Scientist: The target is an archaeal head-tail adaptor protein, or possibly one domain of it. The site spans strands and neighbouring loops, and our minibinder has 72 residues.

Target: MFTSLLNKTGEVKRKVTVSSNSFNEQIFQWSTVTTIALALQPIKEELRYEVGGTTYVATNQGFCDFGVDIEPGDKLIVDSVEYLVLAVMNDGGRDHHYKLILSKV

Starting binder: NPSLYELQEMAIPAYLELKYLKENGKTKEAREKAKELLDLEIKLAERAESEEERRNAIKIIKDSIKEIKKLQ

Structure prediction before any mutation:
């Protein structure tokens, strides 16, 4: 068995609606979706991504298995550091792995 | 001469592609990818800065050699 080059563990959290208050306002909660194995690197180029109408500067990239349950807008917590998932890329459609574009929060 | 960052950026996707090739029964392609990965792991091991990193790098290399032998 290979010792994994995916040497980090990340908790994936997603914003979900849990109720509405008496003023018909939605109440949201960050809920854990899954835990994933990943590798994490600083990003060298200053890239900008839009999530939910806000522009973020990417600070890190990650690599993980194809098909894990992670989406843009999710939070990813690695070693107690919180990242916003800006993009999930599948290496030109080859479906071998995901490349994650992340912004440190 | 690639940096540590560049070596990691090449090695990690190669490792993940190797997993895919093995899982899909592509034994010849997996063997070739495993040899490519081994070369990158050796270069990464040359960059180890602590005793723990060095031990981990050596273990990764030994596991890769064993894998290449199994993929024959």
């Amino acid at each position: 068995m290979f010792t994994s080059l995916l040497n980090k563990t990340g908790e994936v959290k997603r914003k979900v609606t849990v109720s509405s208050n008496s003023f018909n306002e939605q109440i949201f909660q960050w809920s854990t979706v899954t835990t994933i194995a990943l590798a994490l690197q600083p990003i060298k180029e200053e890239l900008r991504y839009e999530v939910g109408g806000t522009t973020y500067v990417a600070t890190n990239q990650g690599f993980c298995d194809f098909g894990v349950d992670i989406e843009p807008g999710d939070k990813l917590i690695v070693d107690s550091v919180e990242y916003l998932v800006l993009a999930v890329m599948n290496d030109g459609g080859r479906d071998h792995h995901y490349k994650l574009i992340l912004s440190k929060v | 001469n690639p940096s540590l960052y560049e070596l990691q950026e090449m090695a990690i996707p190669a490792y993940l592609e190797l997993k895919y090739l093995k899982e899909n029964g592509k034994t010849k392609e997996a063997r070739e990818k495993a040899k490519e990965l081994l070369d990158l792991e050796i270069k990464l091991a040359e960059r180890a800065e602590s005793e723990e990193e060095r031990r981990n790098a050596i273990k990764i290399i030994k596991d890769s050699i064993k894998e290449i032998k199994k993929l024959q």

How do they meet?

Colleague: Binder helix 1 crosses target Gln41, Phe63 and His97, while helix 3 meets the target's N-terminal loop. All structures and outcomes here are computed predictions about the interface, not measurements.

Scientist: Binder Gln8 grazes target Gln41, Tyr15 rests on target Phe2, Ser4 and Leu5, and Glu52 has no stable contact. Do Gln8→Leu, Tyr15→Leu and Glu52→Lys together make it bind better?

Colleague: No, predicted binding is worse, so the starting design remains the current lead. The variant has no reliable placement, so contacts cannot explain why.

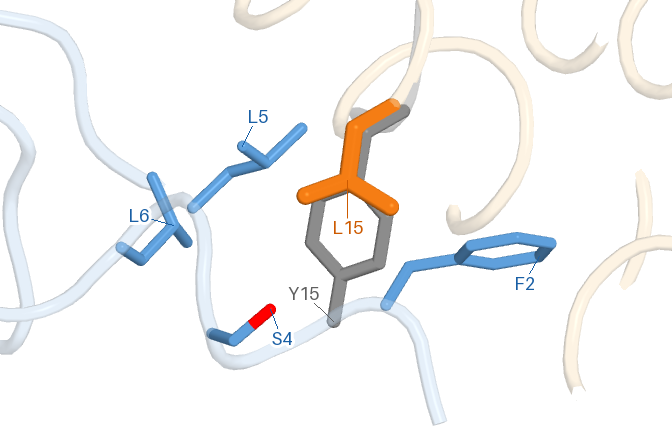
Tyr15→Leu beside target Phe2, Ser4 and Leu5, with the old side chain gray, the new one orange and target residues blue. Dashes in these pictures mark polar contacts in a single prediction; a bond that most other predictions lack is treated as absent in the text.

Scientist: Binder Leu18 and Leu37 both brush target Phe2, and Leu37 also target Leu5. Does Leu18→Pro with Leu37→Trp improve or worsen binding?

Colleague: It worsens predicted binding, and both are dropped. No dependable pose emerges. Proline may disrupt helix 1, though the bulky tryptophan could also contribute.

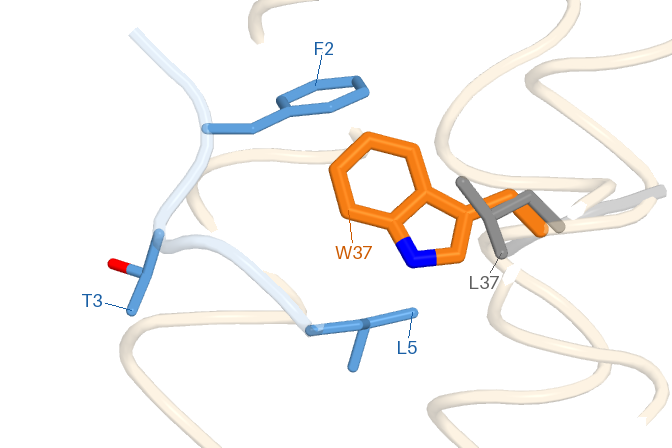
Leu37→Trp laid onto the earlier pose, near target Phe2, Thr3 and Leu5.

Scientist: Binder Pro13 sits against target Phe63 and His97, and Ile60 against target Thr3. How would you categorise Pro13→Ile with Ile60→Asn?

Colleague: As affinity-enhancing in the prediction, so both are kept. Ile13 has the same partners, Asn60 only skims the N-terminal loop, and binder Glu9 gains target Phe63. Replacing proline may steady helix 1, but neither mutation is tested alone.

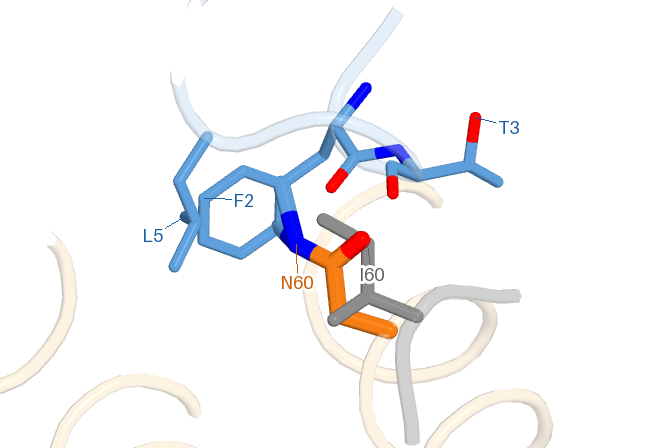
Ile60→Asn near target Phe2, Thr3 and Leu5.

Scientist: Binder Tyr15 now touches target Leu5 and Leu6, and Tyr20 target His96. How do Tyr15→Leu and Tyr20→Trp alter the interaction?

Colleague: The modelled interaction is enhanced, and both carry forward. Each keeps its partners, Trp20 adds a hydrogen bond to the target's Asp95 backbone, and binder Ala11 and Ile12 reach target Leu5. The indole NH offers a donor, while the smaller leucine may let the helix settle closer.

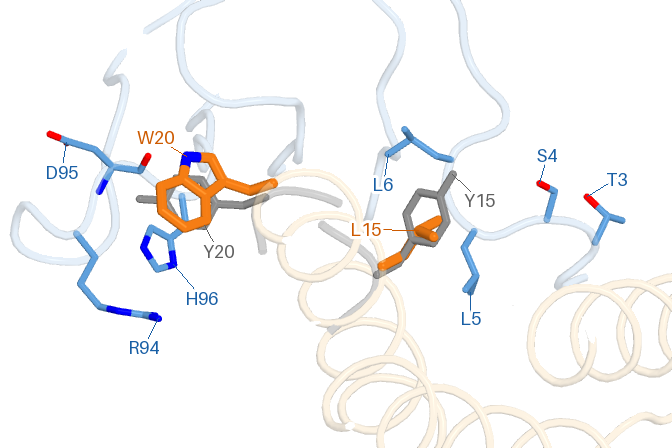
Tyr15→Leu and Tyr20→Trp with target Leu5, Leu6, Asp95 and His96.

Scientist: Binder Glu53 touches target Met1 and hydrogen-bonds to the target's Phe2 backbone. Does Glu53→Trp compromise binding relative to the current lead?

Colleague: Yes, it is predicted to, so Glu53 stays. Tryptophan makes no lasting contact, probably because it is bulky and cannot accept that hydrogen bond.

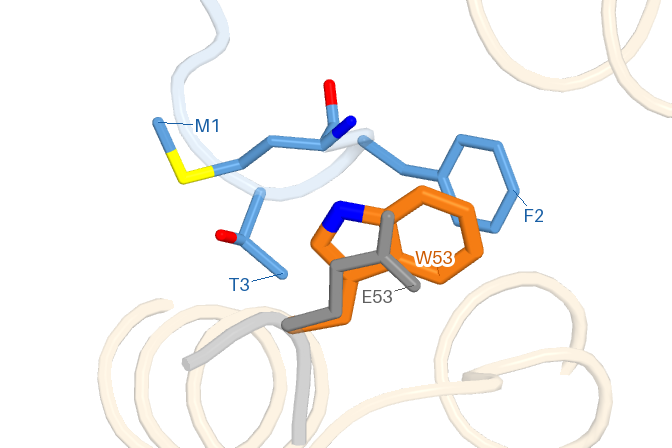
Glu53→Trp near target Met1, Phe2 and Thr3.

Scientist: Binder Glu9 touches target Phe63, and Leu16 nestles among target Leu6, Phe63, Cys64, Asp65 and His97. Do Glu9→Val and Leu16→Asn give better binding?

Colleague: No, predicted binding is far worse, and neither is kept. There is no trustworthy pose, but burying a polar amide in leucine's largely nonpolar niche could be costly, as could valine's poor fit to helices.

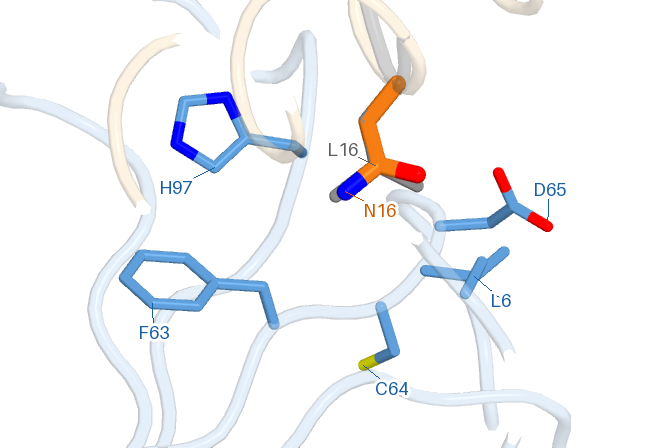
Leu16→Asn laid onto the earlier pose, among target Leu6, Phe63 and His97.

Scientist: Does Leu16→Met in that same niche, with Glu52→Phe at a position lacking stable contacts, improve or worsen binding?

Colleague: It greatly worsens computed binding, so the current lead stands. Met16 loses target Phe63, and Phe52 finds no partner. Leucine's branched shape may fit better, though an exposed phenylalanine could hurt too.

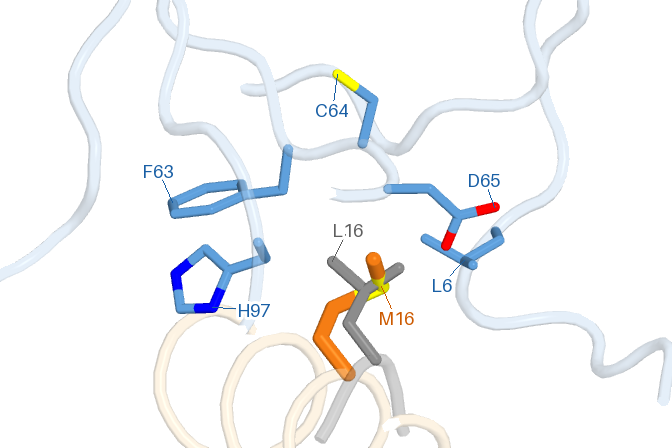
Leu16→Met among target Leu6, Phe63, Asp65 and His97.

Scientist: Binder Leu21 has no consistent contact with the target. Which category does Leu21→Phe fall into?

Colleague: Affinity-enhancing, by prediction, and it joins the current lead. Phe21 reaches target His96, and binder Asp63 gains target Met1. The larger aromatic ring probably spans a gap that leucine cannot.

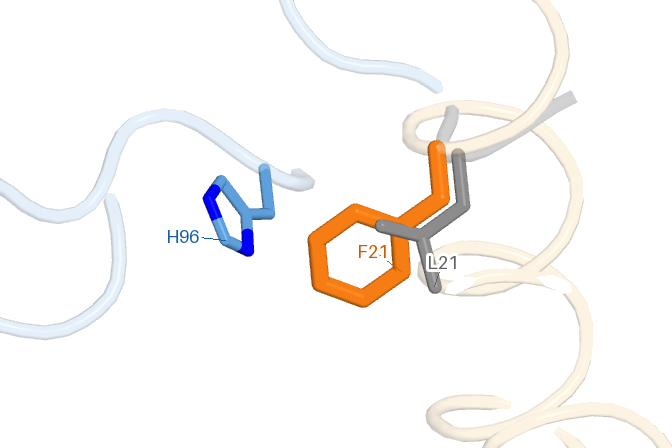
Leu21→Phe beside target His96.

Scientist: Binder Gln8 still grazes target Gln41, and Lys19 forms a salt bridge with target Asp65. What do Gln8→Leu and Lys19→Arg do to the interaction?

Colleague: They are predicted to enhance it, and both stay. Leu8 only brushes target Leu5 and Gln41, while Arg19 keeps the bridge and adds target Leu6. That extra packing may explain the gain, though the two effects are not separated.

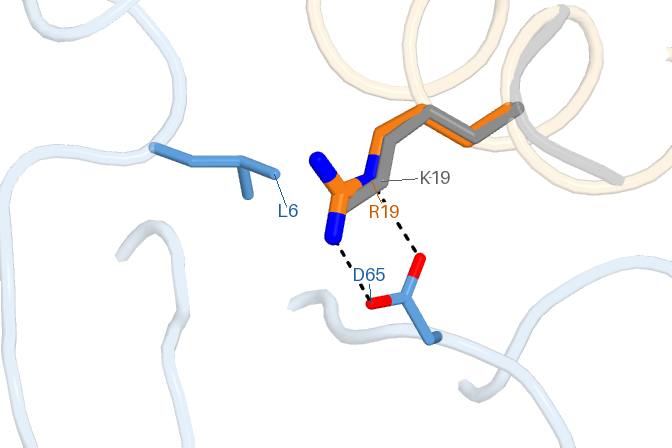
Lys19→Arg with target Leu6 and Asp65.

Scientist: Binder Glu9 rests on target Phe63, and Asn60 skims target Phe2 through Leu5. Do Glu9→Leu and Asn60→Gln compromise binding?

Colleague: Yes, expected binding falls, and both are discarded. Leu9 touches target Gln41 and Phe63, and Gln60 hydrogen-bonds to target Ser4, but binder Tyr5 loses its packing against Gln41. Leucine may be crowding the tyrosine.

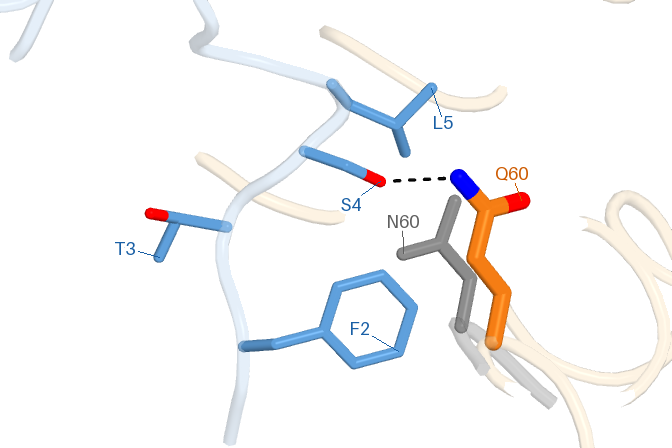
Asn60→Gln near target Phe2, Thr3, Ser4 and Leu5.

Scientist: Binder Arg19 engages target Leu6 and Asp65, and Trp20 target Asp95 and His96. Does reverting them, Arg19→Lys and Trp20→Tyr, make binding better?

Colleague: No, modelled binding is worse, so arginine and tryptophan remain. The salt bridge and His96 contact survive, but the Leu6 packing and Asp95 backbone bond vanish, suggesting that one or both matter.

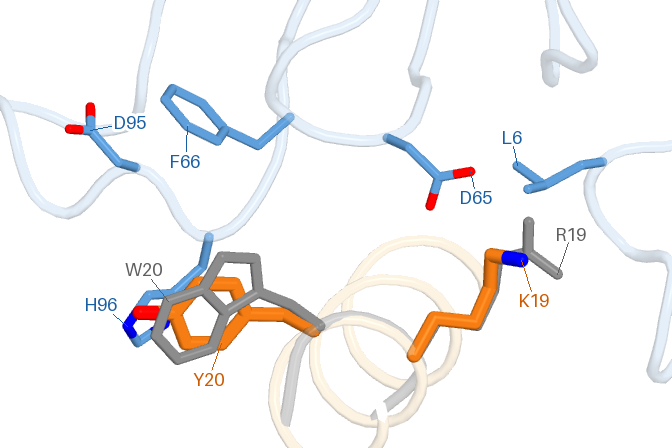
Arg19→Lys and Trp20→Tyr with target Leu6, Asp65, Asp95 and His96.

Scientist: Binder Glu41 lightly touches target Leu5, while Asn56 and Glu67 currently lack stable partners. Do Glu41→Gln, Asn56→Asp and Glu67→Val improve or worsen binding?

Colleague: They improve predicted binding, and all are adopted. Gln41 stays marginal, Asp56 meets target Ser4, Val67 covers target Met1 and Phe2, and binder Asn60 settles on target Leu5. Valine plausibly suits those greasy side chains, but no single mutation can claim the credit.

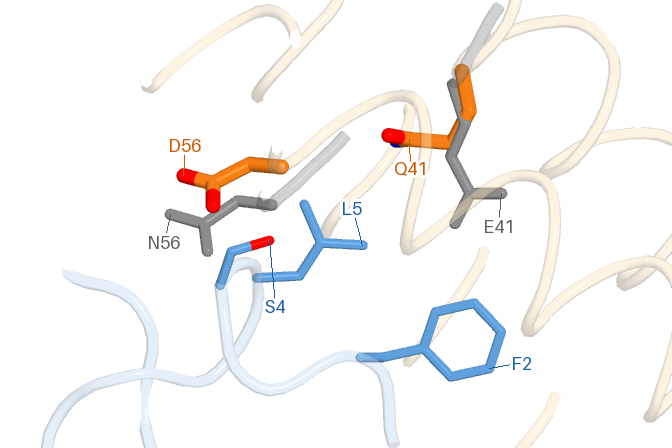
Asn56→Asp and Glu41→Gln near target Phe2, Ser4 and Leu5.

Scientist: Binder Leu15 lies against target Phe2, Leu5 and Leu6. How would you classify Leu15→Val?

Colleague: As roughly affinity-neutral in the prediction, so Leu15 stays. Valine keeps the same partners, and binder Leu18 gains target Phe2, perhaps compensating for the shorter side chain.

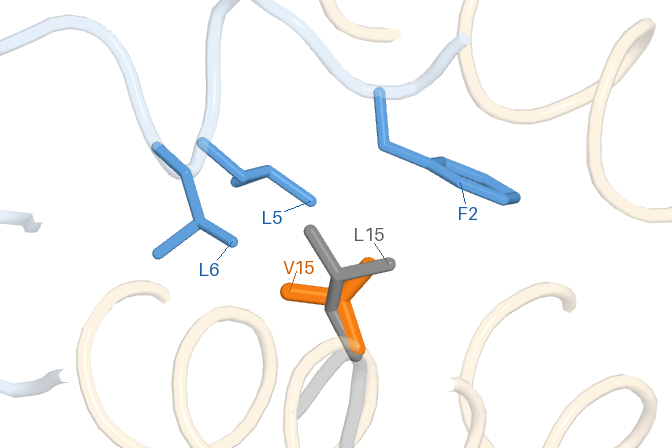
Leu15→Val with target Phe2, Leu5 and Leu6.

Scientist: Binder Leu16 occupies its niche by target Phe63, and Gln41 brushes target Leu5. How do Leu16→Trp and Gln41→Leu alter the interaction?

Colleague: The computed interaction is greatly diminished, and neither carries forward. Trp16 trades target Leu6 and His97 for Ala37 and Leu38, while Leu41 grazes target Phe2. Binder Ile12 and Asp56 lose target Leu5 and Ser4, respectively. Tryptophan may be too large, shifting the binder.

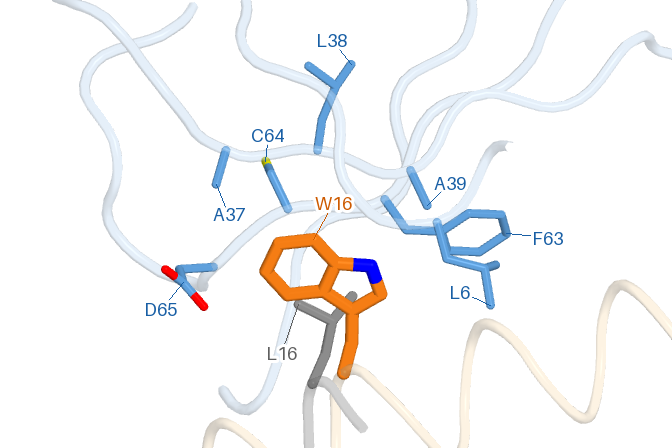
Leu16→Trp among target Leu6, Ala37, Leu38 and Phe63.

Scientist: With Leu16 in that niche and binder Val67 on target Met1 and Phe2, do Leu16→Met and Val67→Tyr compromise binding?

Colleague: Yes, severely, according to the prediction, so the current lead is unchanged. Without a credible pose, the cause is uncertain. Both Met16 variants fare badly, which casts suspicion on methionine, though each carries another mutation.

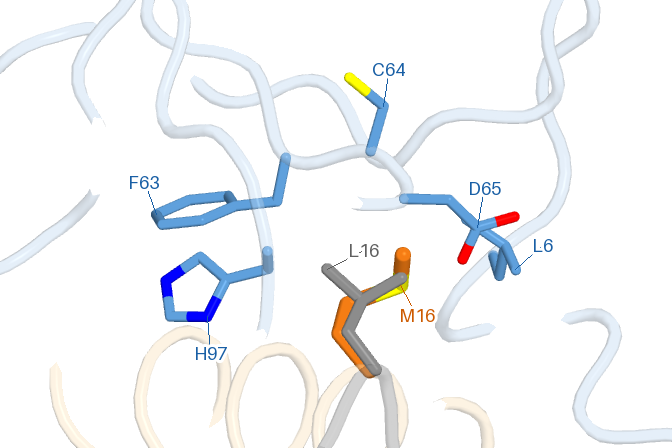
Leu16→Met near target Leu6, Phe63, Cys64 and His97.

Scientist: Binder Tyr5 touches target Gln41 and Lys44 and hydrogen-bonds to target Gln61 and the Pro42 backbone. Leu15 covers target Phe2, Leu5 and Leu6, and Arg19 holds target Leu6 and Asp65. Do Tyr5→Val, Leu15→Lys and Arg19→Tyr make it bind better?

Colleague: No, predicted binding is far worse, and all are rejected. The variant cannot be placed reliably. Losing tyrosine's hydrogen bonds, putting charge on a nonpolar patch and removing the salt bridge could each contribute.

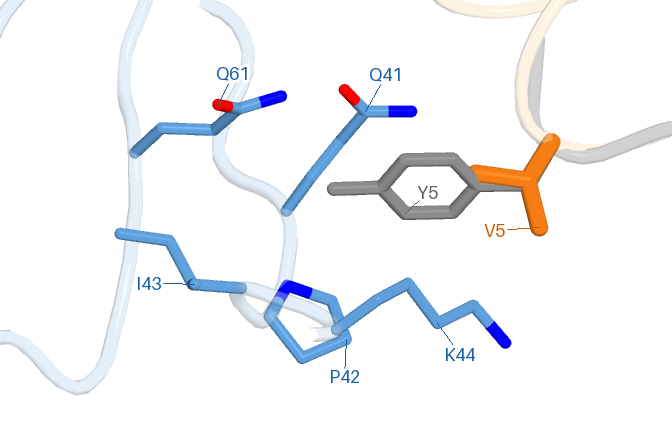
Tyr5→Val laid onto the earlier pose, near target Gln41, Pro42, Lys44 and Gln61.

Scientist: Which design comes out best overall?

Colleague: The one carrying Gln8→Leu, Pro13→Ile, Tyr15→Leu, Lys19→Arg, Tyr20→Trp, Leu21→Phe, Glu41→Gln, Asn56→Asp, Ile60→Asn and Glu67→Val. Its predicted binding is far better than the starting design's, and its interface is modelled with confidence.

Final binder: NPSLYELLEMAIIALLELRWFKENGKTKEAREKAKELLDLQIKLAERAESEEERRDAIKNIKDSIKVIKKLQ

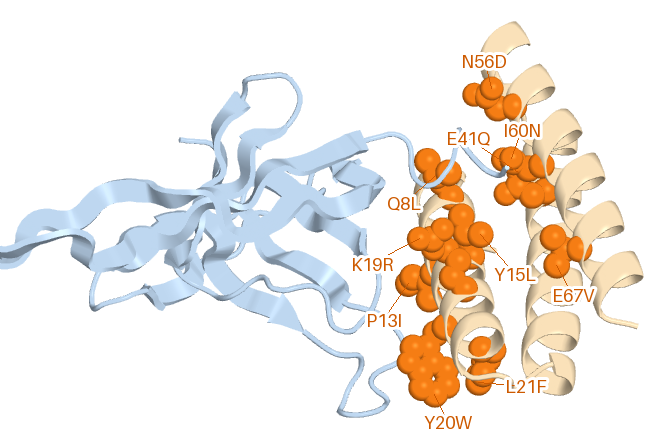
The final complex, with the target pale blue, the binder pale orange and side chains that differ from the start as orange spheres.

Scientist: What does this target want from a binder?

Colleague: The predictions favor a nonpolar face on helix 1: Ile12, Ile13 and especially Leu16 around target Phe63, with leucine or valine at 15 against the N-terminal loop. Beside it, they favor Arg19 pairing with target Asp65, and aromatic Trp20 and Phe21 on target His96. Binder Tyr5 and Glu9 supply hydrogen bonds to target Gln61. On helix 3, the favored design has polar residues at 53, 56, 60 and 63, with Val67 on target Met1 and Phe2.

They argue against tryptophan at binder position 53. Less certainly, because those mutations come in combinations, they disfavor asparagine, methionine or tryptophan at 16, proline within helix 1, charge at 15 and removing Tyr5's hydrogen bonds.